# Mutating a minibinder against a ChrR-like cupin domain

The surface covered by this binder had two parts: a set of strands bearing hydrophobic side chains, and a C-terminal stretch in which acidic residues lay among valine, isoleucine and proline. It belonged to a ChrR-like cupin domain-containing protein from Pseudomonadota. All structures and binding outcomes described here were computed, and none was checked by experiment.

Target sequence: MYREATENHDPGVRGAMLADINKIDWVDLAEGVKFKLLRYCEVTGDWVLYVQLQPGVKFARHKHITPAEFFIIKGVLKFERGQAGAGVYGYEEIGEIHEEAGGDEITEFLYMGHGPVSYLDENDKTLFIGDLAFFKSAWEGEVPENIIDP

Starting binder, 94 residues: SSEDDEEFEEFAQKTVDLLAEISKGEANMVKRMLTKLLKRAREKGVDPDDVREFLETLYELVKEMKEKGGDAQISEEEFLQILRLMQRFVKRFR

In silico complex, binder last:
């Protein structure tokens, strides 16, 4: 049995839960990118975001260390070969490198991460790891502890 | 002291405003992080001169980024530099 999440949202709560995006504030991540942290689990490493992109906003190249899933709520998410509009579910396999962009209108989608994602520079070298810890820190307004000088 | 707190908040906002000229989303994130960081520095009794030095260093870093890039959005590498600077400061009051 899950419980209503009608109070202050706690994305780290254990057990069955509900997250009402209409009652959760946006957090900025980058220019034209904002998110709501719906859920995370420190035991499994899972993290779930509701993401909004302004038109034409691009994500940096990234490589999945673990699989991820998405479901498009509105707008269009464009890939190198294809695109996904509202109602489309996507699965991103281990080892795949992606570079996505929003379409001509605001794009919103559910993103379900099952572990870390490696963000890449122009030489496909890891710049940064996006994972539960990073998004939890960003959500809480905390300085991430896992960023290391080169 | 409350005078130091107001000084630090104003200086942090100056940096956030400058960053917002080239990256509003990142600036909003940095603002939230600085707010909590300064609150914790006060609670842990961090030397106000160390806080001032940190804030000045951060401002100069963002100023350099704007001077080099003009109106272009900051790169992911540049944003990581900002985060690393804040991380190094946070480690001083663990």
């Amino acid at each position: 049995m899950y419980r209503e999440a009608t109070e202050n949202h706690d994305p780290g709560v254990r057990g069955a839960m509900l997250a009402d995006i209409n009652k959760i504030d946006w957090v900025d991540l980058a220019e034209g990118v904002k998110f709501k942290l719906l859920r995370y689990c420190e035991v499994t490493g899972d993290w779930v975001l509701y993401v909004q992109l302004q038109p034409g906003v691009k994500f940096a190249r990234h490589k999945h260390i673990t699989p991820a899933e998405f479901f498009i709520i509105k707008g269009v998410l464009k890939f190198e070969r294809g695109q996904a509009g509202a109602g489309v579910y996507g699965y991103e396999e281990i080892g795949e490198i992606h570079e996505e962009a929003g379409g001509d209108e605001i794009t919103e989608f559910l993103y379900m991460g099952h572990g870390p994602v490696s963000y890449l520079d122009e030489n496909d070298k890891t710049l940064f790891i996006g994972d539960l810890a990073f998004f939890k820190s960003a959500w809480e307004g905390e300085v991430p502890e896992n960023i290391i000088d080169p | 002291s409350s005078e130091d707190d107001e000084e630090f908040e104003e200086f942090a906002q100056k940096t956030v405003d400058l960053l917002a000229e080239i990256s509003k989303g990142e600036a909003n994130m940095v603002k939230r992080m600085l707010t909590k960081l300064l609150k914790r520095a006060r609670e842990k009794g961090v030397d106000p001169d160390d806080v001032r030095e940190f804030l000045e260093t951060l401002y100069e870093l963002v100023k350099e980024m704007k001077e080099k890039g003009g109106d272009a959005q900051i790169s992911e590498e540049e944003f990581l530099q900002i985060l690393r600077l804040m991380q190094r400061f946070v480690k001083r009051f663990r």

The binder's helix 2 ran from target D28 and E31 to target E142 and V143. Helix 4 lay against target L127 and F128 and followed the target's tail to P150. Each mutant was made from the running best, initially this starting design, and compared with it.

## Q87R+K91R

The sequence containing Q87R+K91R was predicted to bind the target more tightly. On helix 4, binder Q87 had hydrogen-bonded to the backbone of target P144 and E145. Arginine bonded to that of E145 and I147 and took over the salt bridge to target D149 from binder R84. Binder R91 paired with target E145, whereas lysine had lacked a steady partner. Both arginines plausibly suited the acidic tail, and both were carried forward.

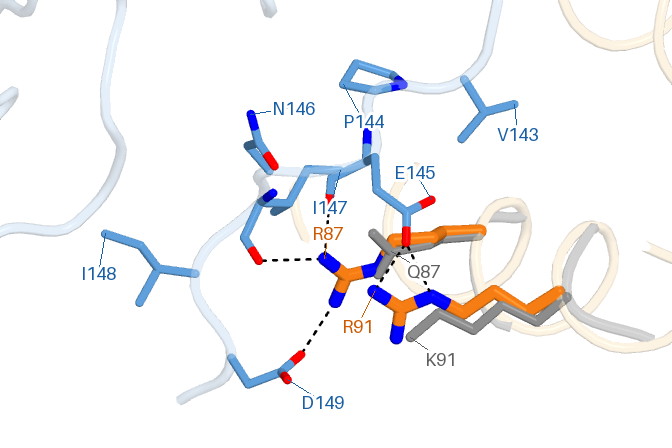
Q87R+K91R near target E145, I147 and D149, with old side chains in gray, new ones in orange and target residues in blue. In every panel, a dashed line is a polar contact in that particular model; the description keeps to bonds found in a majority of the models.

## R84F+R91S

With R84F+R91S in place, the modelled target was engaged worse than by the running best. Phenylalanine still lay against target I147 and P150, but its ring could not replace arginine's hydrogen bond to the I148 backbone. Serine gave up the salt bridge to target E145. The two losses could not be separated here, and the pair was discarded.

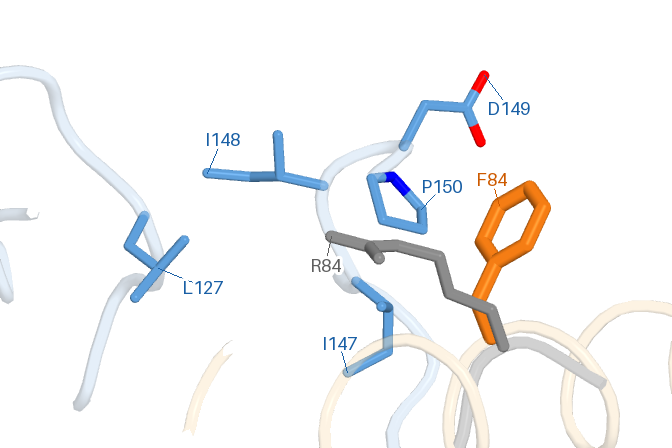
R84F beside target I147, I148, D149 and P150.

## M29F+R87Q

The predicted binding outlook for M29F+R87Q was negative. On helix 2, phenylalanine kept methionine's contact with target L29 and also reached A138. Glutamine, however, lost the contacts with target I147 and D149, and binder R91 lost its salt bridge. The looser hold on the tail was a possible cause, and neither mutation was kept.

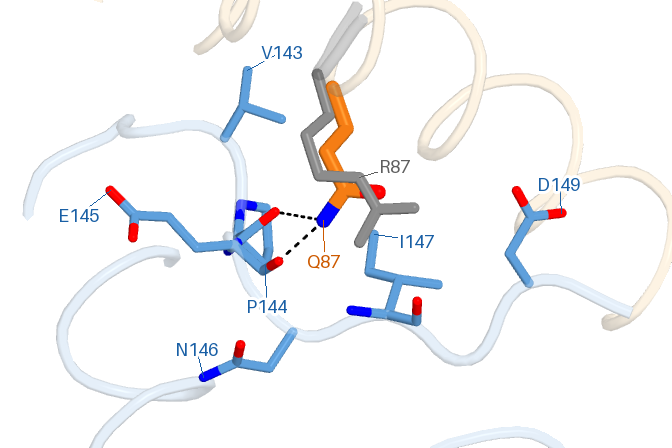
R87Q with target P144, E145, I147 and D149.

## R32M+L80F

Modelling indicated that R32M+L80F greatly weakened the interface. The mutant could not be placed reliably on the target, so its contacts were unknown. Binder R32 had hydrogen-bonded to the backbone of target A138 and W139, which a methionine side chain cannot do, while binder L80 had rested on target L127 and F128. Lost bonds, added bulk or both may have been responsible, and the running best stood.

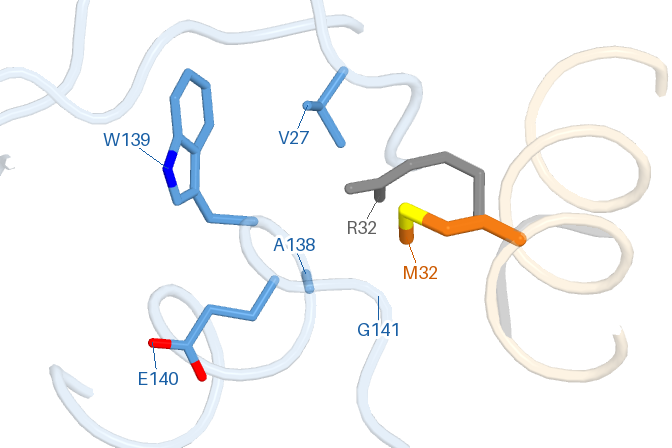
R32M, with the mutant laid onto the earlier design's pose, near target V27, A138, W139 and G141.

## Q73H+L80Y

The sequence containing Q73H+L80Y was predicted to bind more loosely. Histidine, in a binder loop, touched target E31 as glutamine had. Tyrosine retained contact with target F128 but lost L127, suggesting that leucine fitted this patch better than an aromatic ring, although the histidine could also have contributed. Both were dropped.

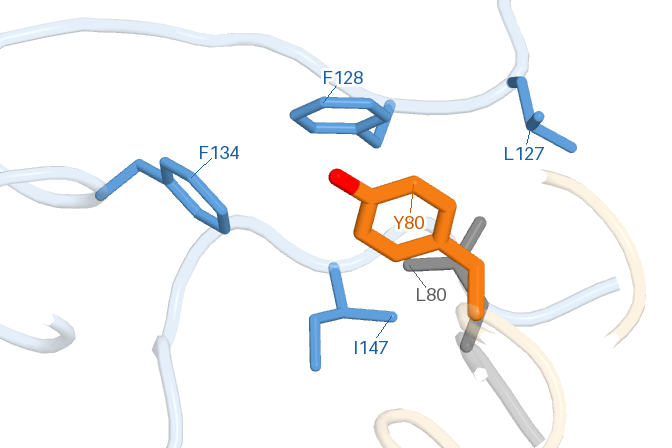
L80Y with target L127, F128, F134 and I147.

## M29L+R88D

With M29L+R88D in place, the target was expected to be engaged better than by the running best. The new leucine met target A138 as well as target L29, as phenylalanine had, but with less bulk. Binder position 88 had no lasting target contact before or after, so any effect there was presumably indirect. Nearby, binder R84 regained contact with target D149, and binder R91 replaced R87 in bonding to the target E145 backbone. Neither mutation could be credited alone, and the mutant became the running best.

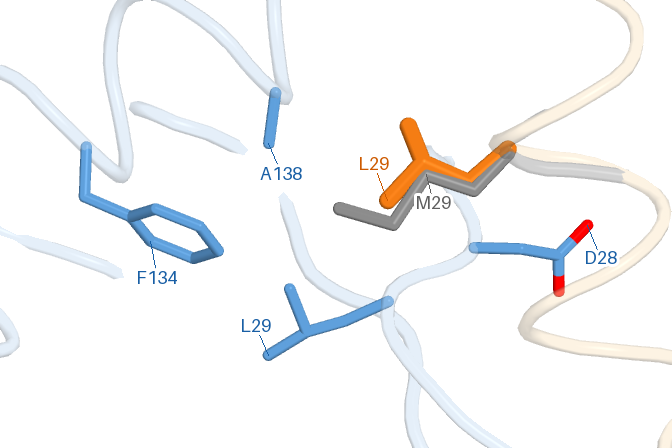
Binder M29L facing target L29, F134 and A138.

## R84K

For R84K, the computed outlook was unfavorable. Lysine preserved the positive charge, the contact with target I147 and the bond to the I148 backbone, but no longer touched D149 or P150. Arginine's broad guanidinium group apparently covered the end of the tail in a way that charge alone could not replace. R84 was retained.

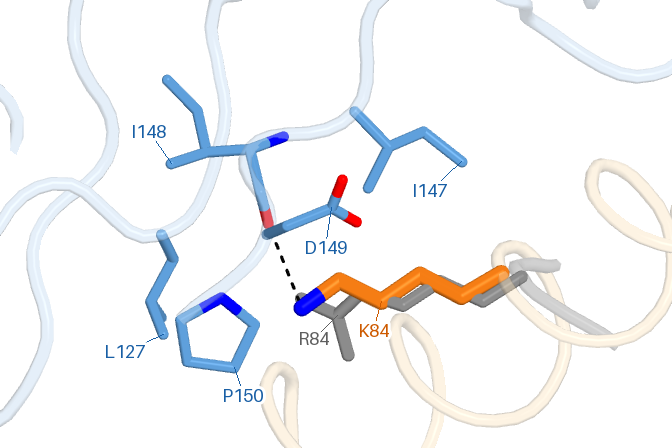
R84K alongside target I147, I148, D149 and P150.

## G25K

The model indicated that G25K weakened the interface severely. Binder G25, on helix 2, had made a backbone hydrogen bond to target E31. Lysine replaced this with side-chain contacts, including a salt bridge to target D28, while binder N28, L29 and R32 lost their packing against target D28, L29 and V27, respectively. Glycine probably allowed a close approach between helix and strand, and it stayed.

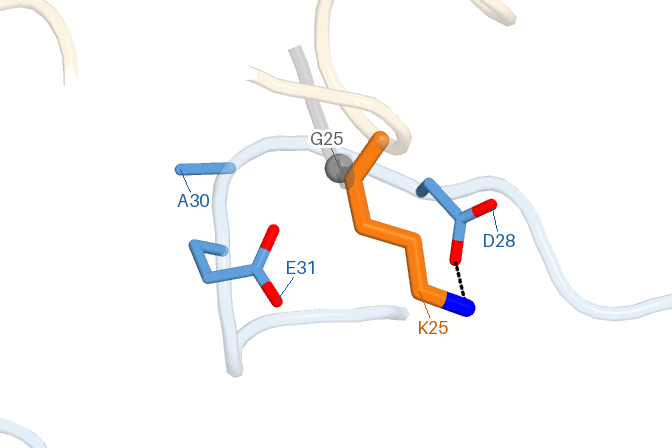
G25K next to target D28, A30 and E31.

## E76L

The sequence containing E76L was predicted to bind more tightly. On helix 4, glutamate had only grazed target A60, Y119 and L127, whereas leucine settled against Y119. Replacing a charge with a hydrophobic group likely suited this largely nonpolar patch. Although binder R87 lost its packing against target I147, the mutant became the running best.

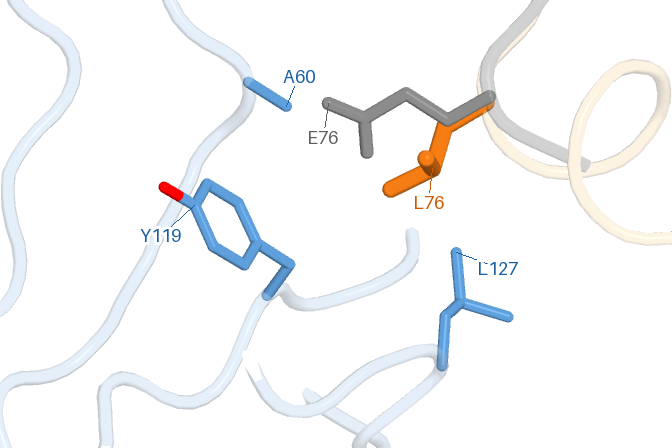
E76L among target A60, Y119 and L127.

## V90L+R91K

With V90L+R91K in place, the modelled target was engaged about as well as by the running best. Binder position 90 exchanged contact with target V143 for E145, while binder L37 picked up V143, perhaps compensating. Lysine only brushed target E145, losing arginine's hydrogen bond and salt bridge. The pair was not adopted.

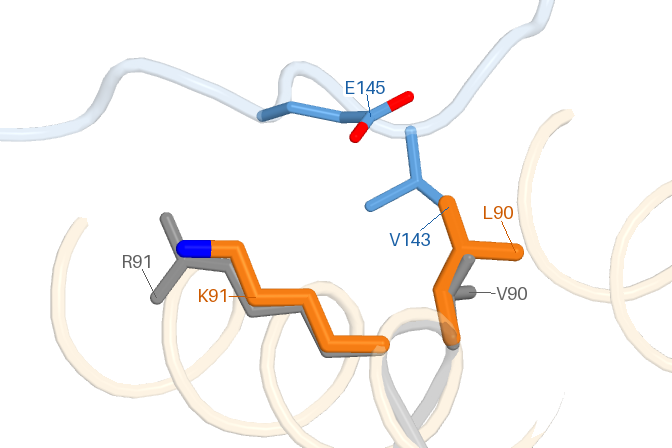
V90L+R91K near target V143 and E145.

## M33W+L83F

The predicted outlook for M33W+L83F was strongly negative. Tryptophan, on helix 2, reached target F134, S137 and A138 but left P144, which phenylalanine now touched from helix 4. Meanwhile, binder R84 lost its hold on target I147, I148 and P150. The larger rings may have displaced the tail despite their new contacts, and both were rejected.

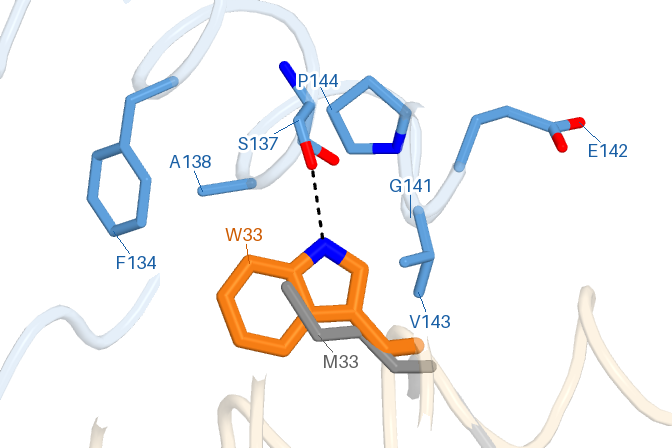
M33W with target F134, S137, A138, V143 and P144.

## R91K

According to the model, R91K left the interface about as strong as before. Lysine made no persistent target contact, so arginine's salt bridge and hydrogen bond to target E145 disappeared. These interactions seemed to be worth little, as is common where water competes for polar groups. The running best was unchanged.

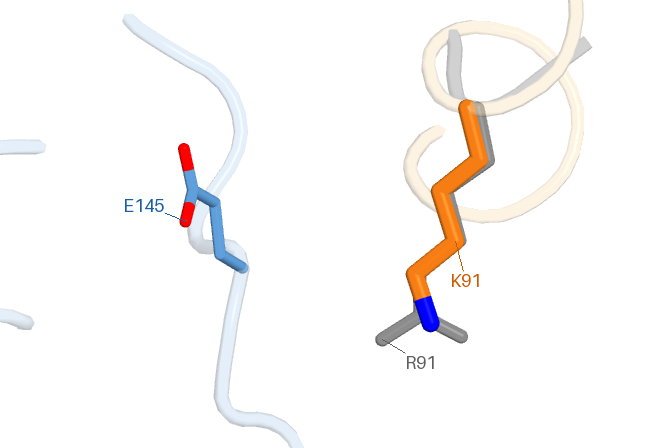
R91K and target E145.

## R87N

The sequence containing R87N was expected to bind more loosely. The shorter, neutral asparagine bonded to the backbone of target P144 but lost the I147 backbone bond and the D149 salt bridge. Binder R91 also lost its salt bridge. As with the earlier glutamine, this suggested a need for reach and positive charge, and R87 was kept.

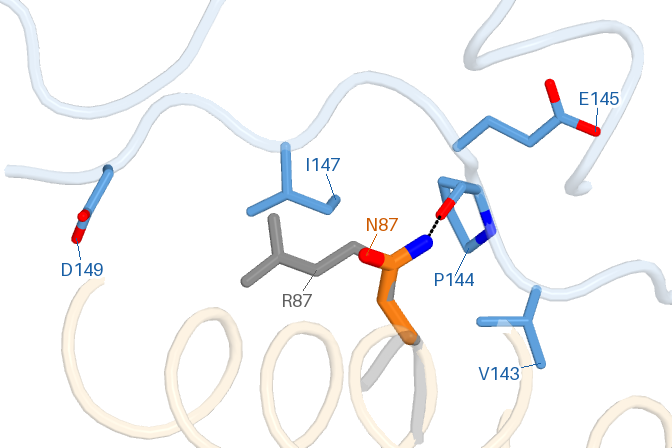
R87N beside target P144, E145, I147 and D149.

## R91N

With R91N in place, predicted engagement was about equal to that of the running best. Asparagine found no steady partner in place of target E145, and binder M33 lost contact with target G141. Together with R91K, this implied that position 91 was tolerant even of losing its charge. The mutation was not carried forward.

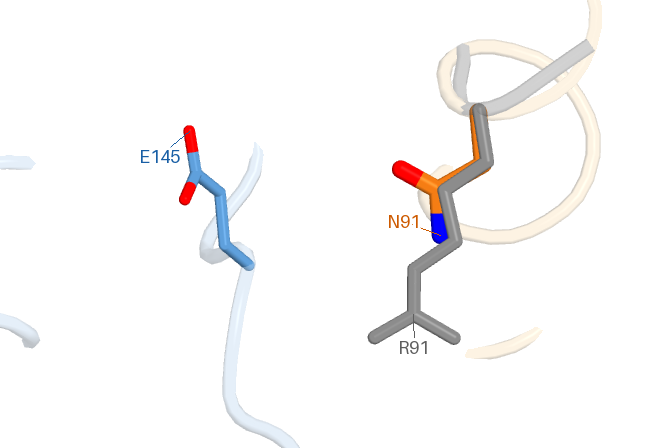
R91N near target E145.

## K36T+L83Y

The computed outlook for K36T+L83Y was strongly unfavorable. On helix 2, threonine lost lysine's salt bridge to target E142 and bonded to the backbone of G141 instead of E140. Tyrosine added target F134 and P144 to leucine's contact with I147. Lost charge pairing or crowding by the ring could have explained the result, and neither mutation was kept.

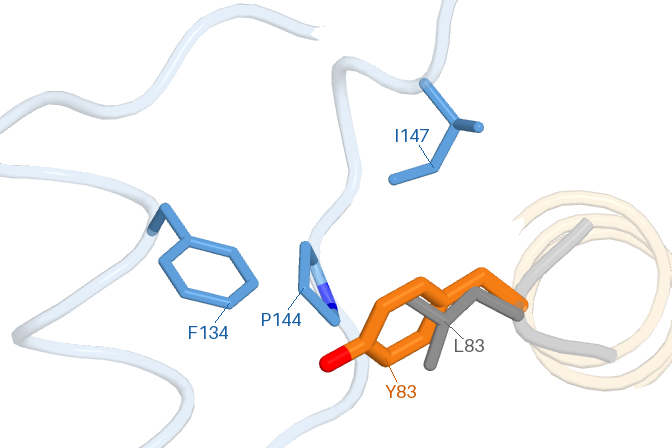
L83Y with target F134, P144 and I147.

## M29L+E76L+Q87R+R88D+K91R

The best design overall carried these five mutations. Its interface was modelled with confidence and predicted to be far better than that of the starting binder.

Final sequence: SSEDDEEFEEFAQKTVDLLAEISKGEANLVKRMLTKLLKRAREKGVDPDDVREFLETLYELVKEMKEKGGDAQISLEEFLQILRLMRDFVRRFR

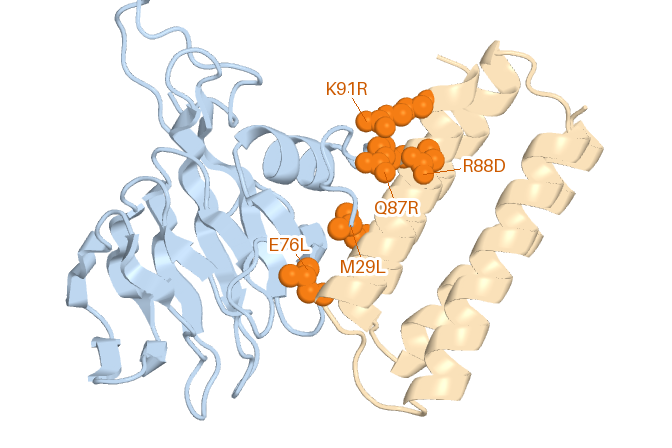
The final complex, with the target in pale blue, the binder in pale orange and side chains that differ from the start as orange spheres.

## What the predictions favored

On binder helix 2, the predictions favored glycine at position 25, close against the target. The best design also had leucine at 29, methionine at 33, R32 bonding to the target backbone, and K36 and R40 pairing with target E142, although none of these was tested alone.

On binder helix 4, they favored leucine at 76 against target Y119, and arginines at 84 and 87, which combined backbone hydrogen bonds with packing or charge pairing along the target's tail. Binder position 91 accepted arginine, lysine or asparagine, and D88 was favored only in the company of M29L.

The changes to avoid were lysine at binder position 25, shorter side chains at 84 or 87 and, on the less certain evidence of paired mutations, aromatic rings at 29, 33, 80 or 83 and the loss of R32 or K36. Overall, the predictions favored aliphatic side chains, including binder L80 and L83, on the target's hydrophobic patches, with long basic ones along its acidic tail.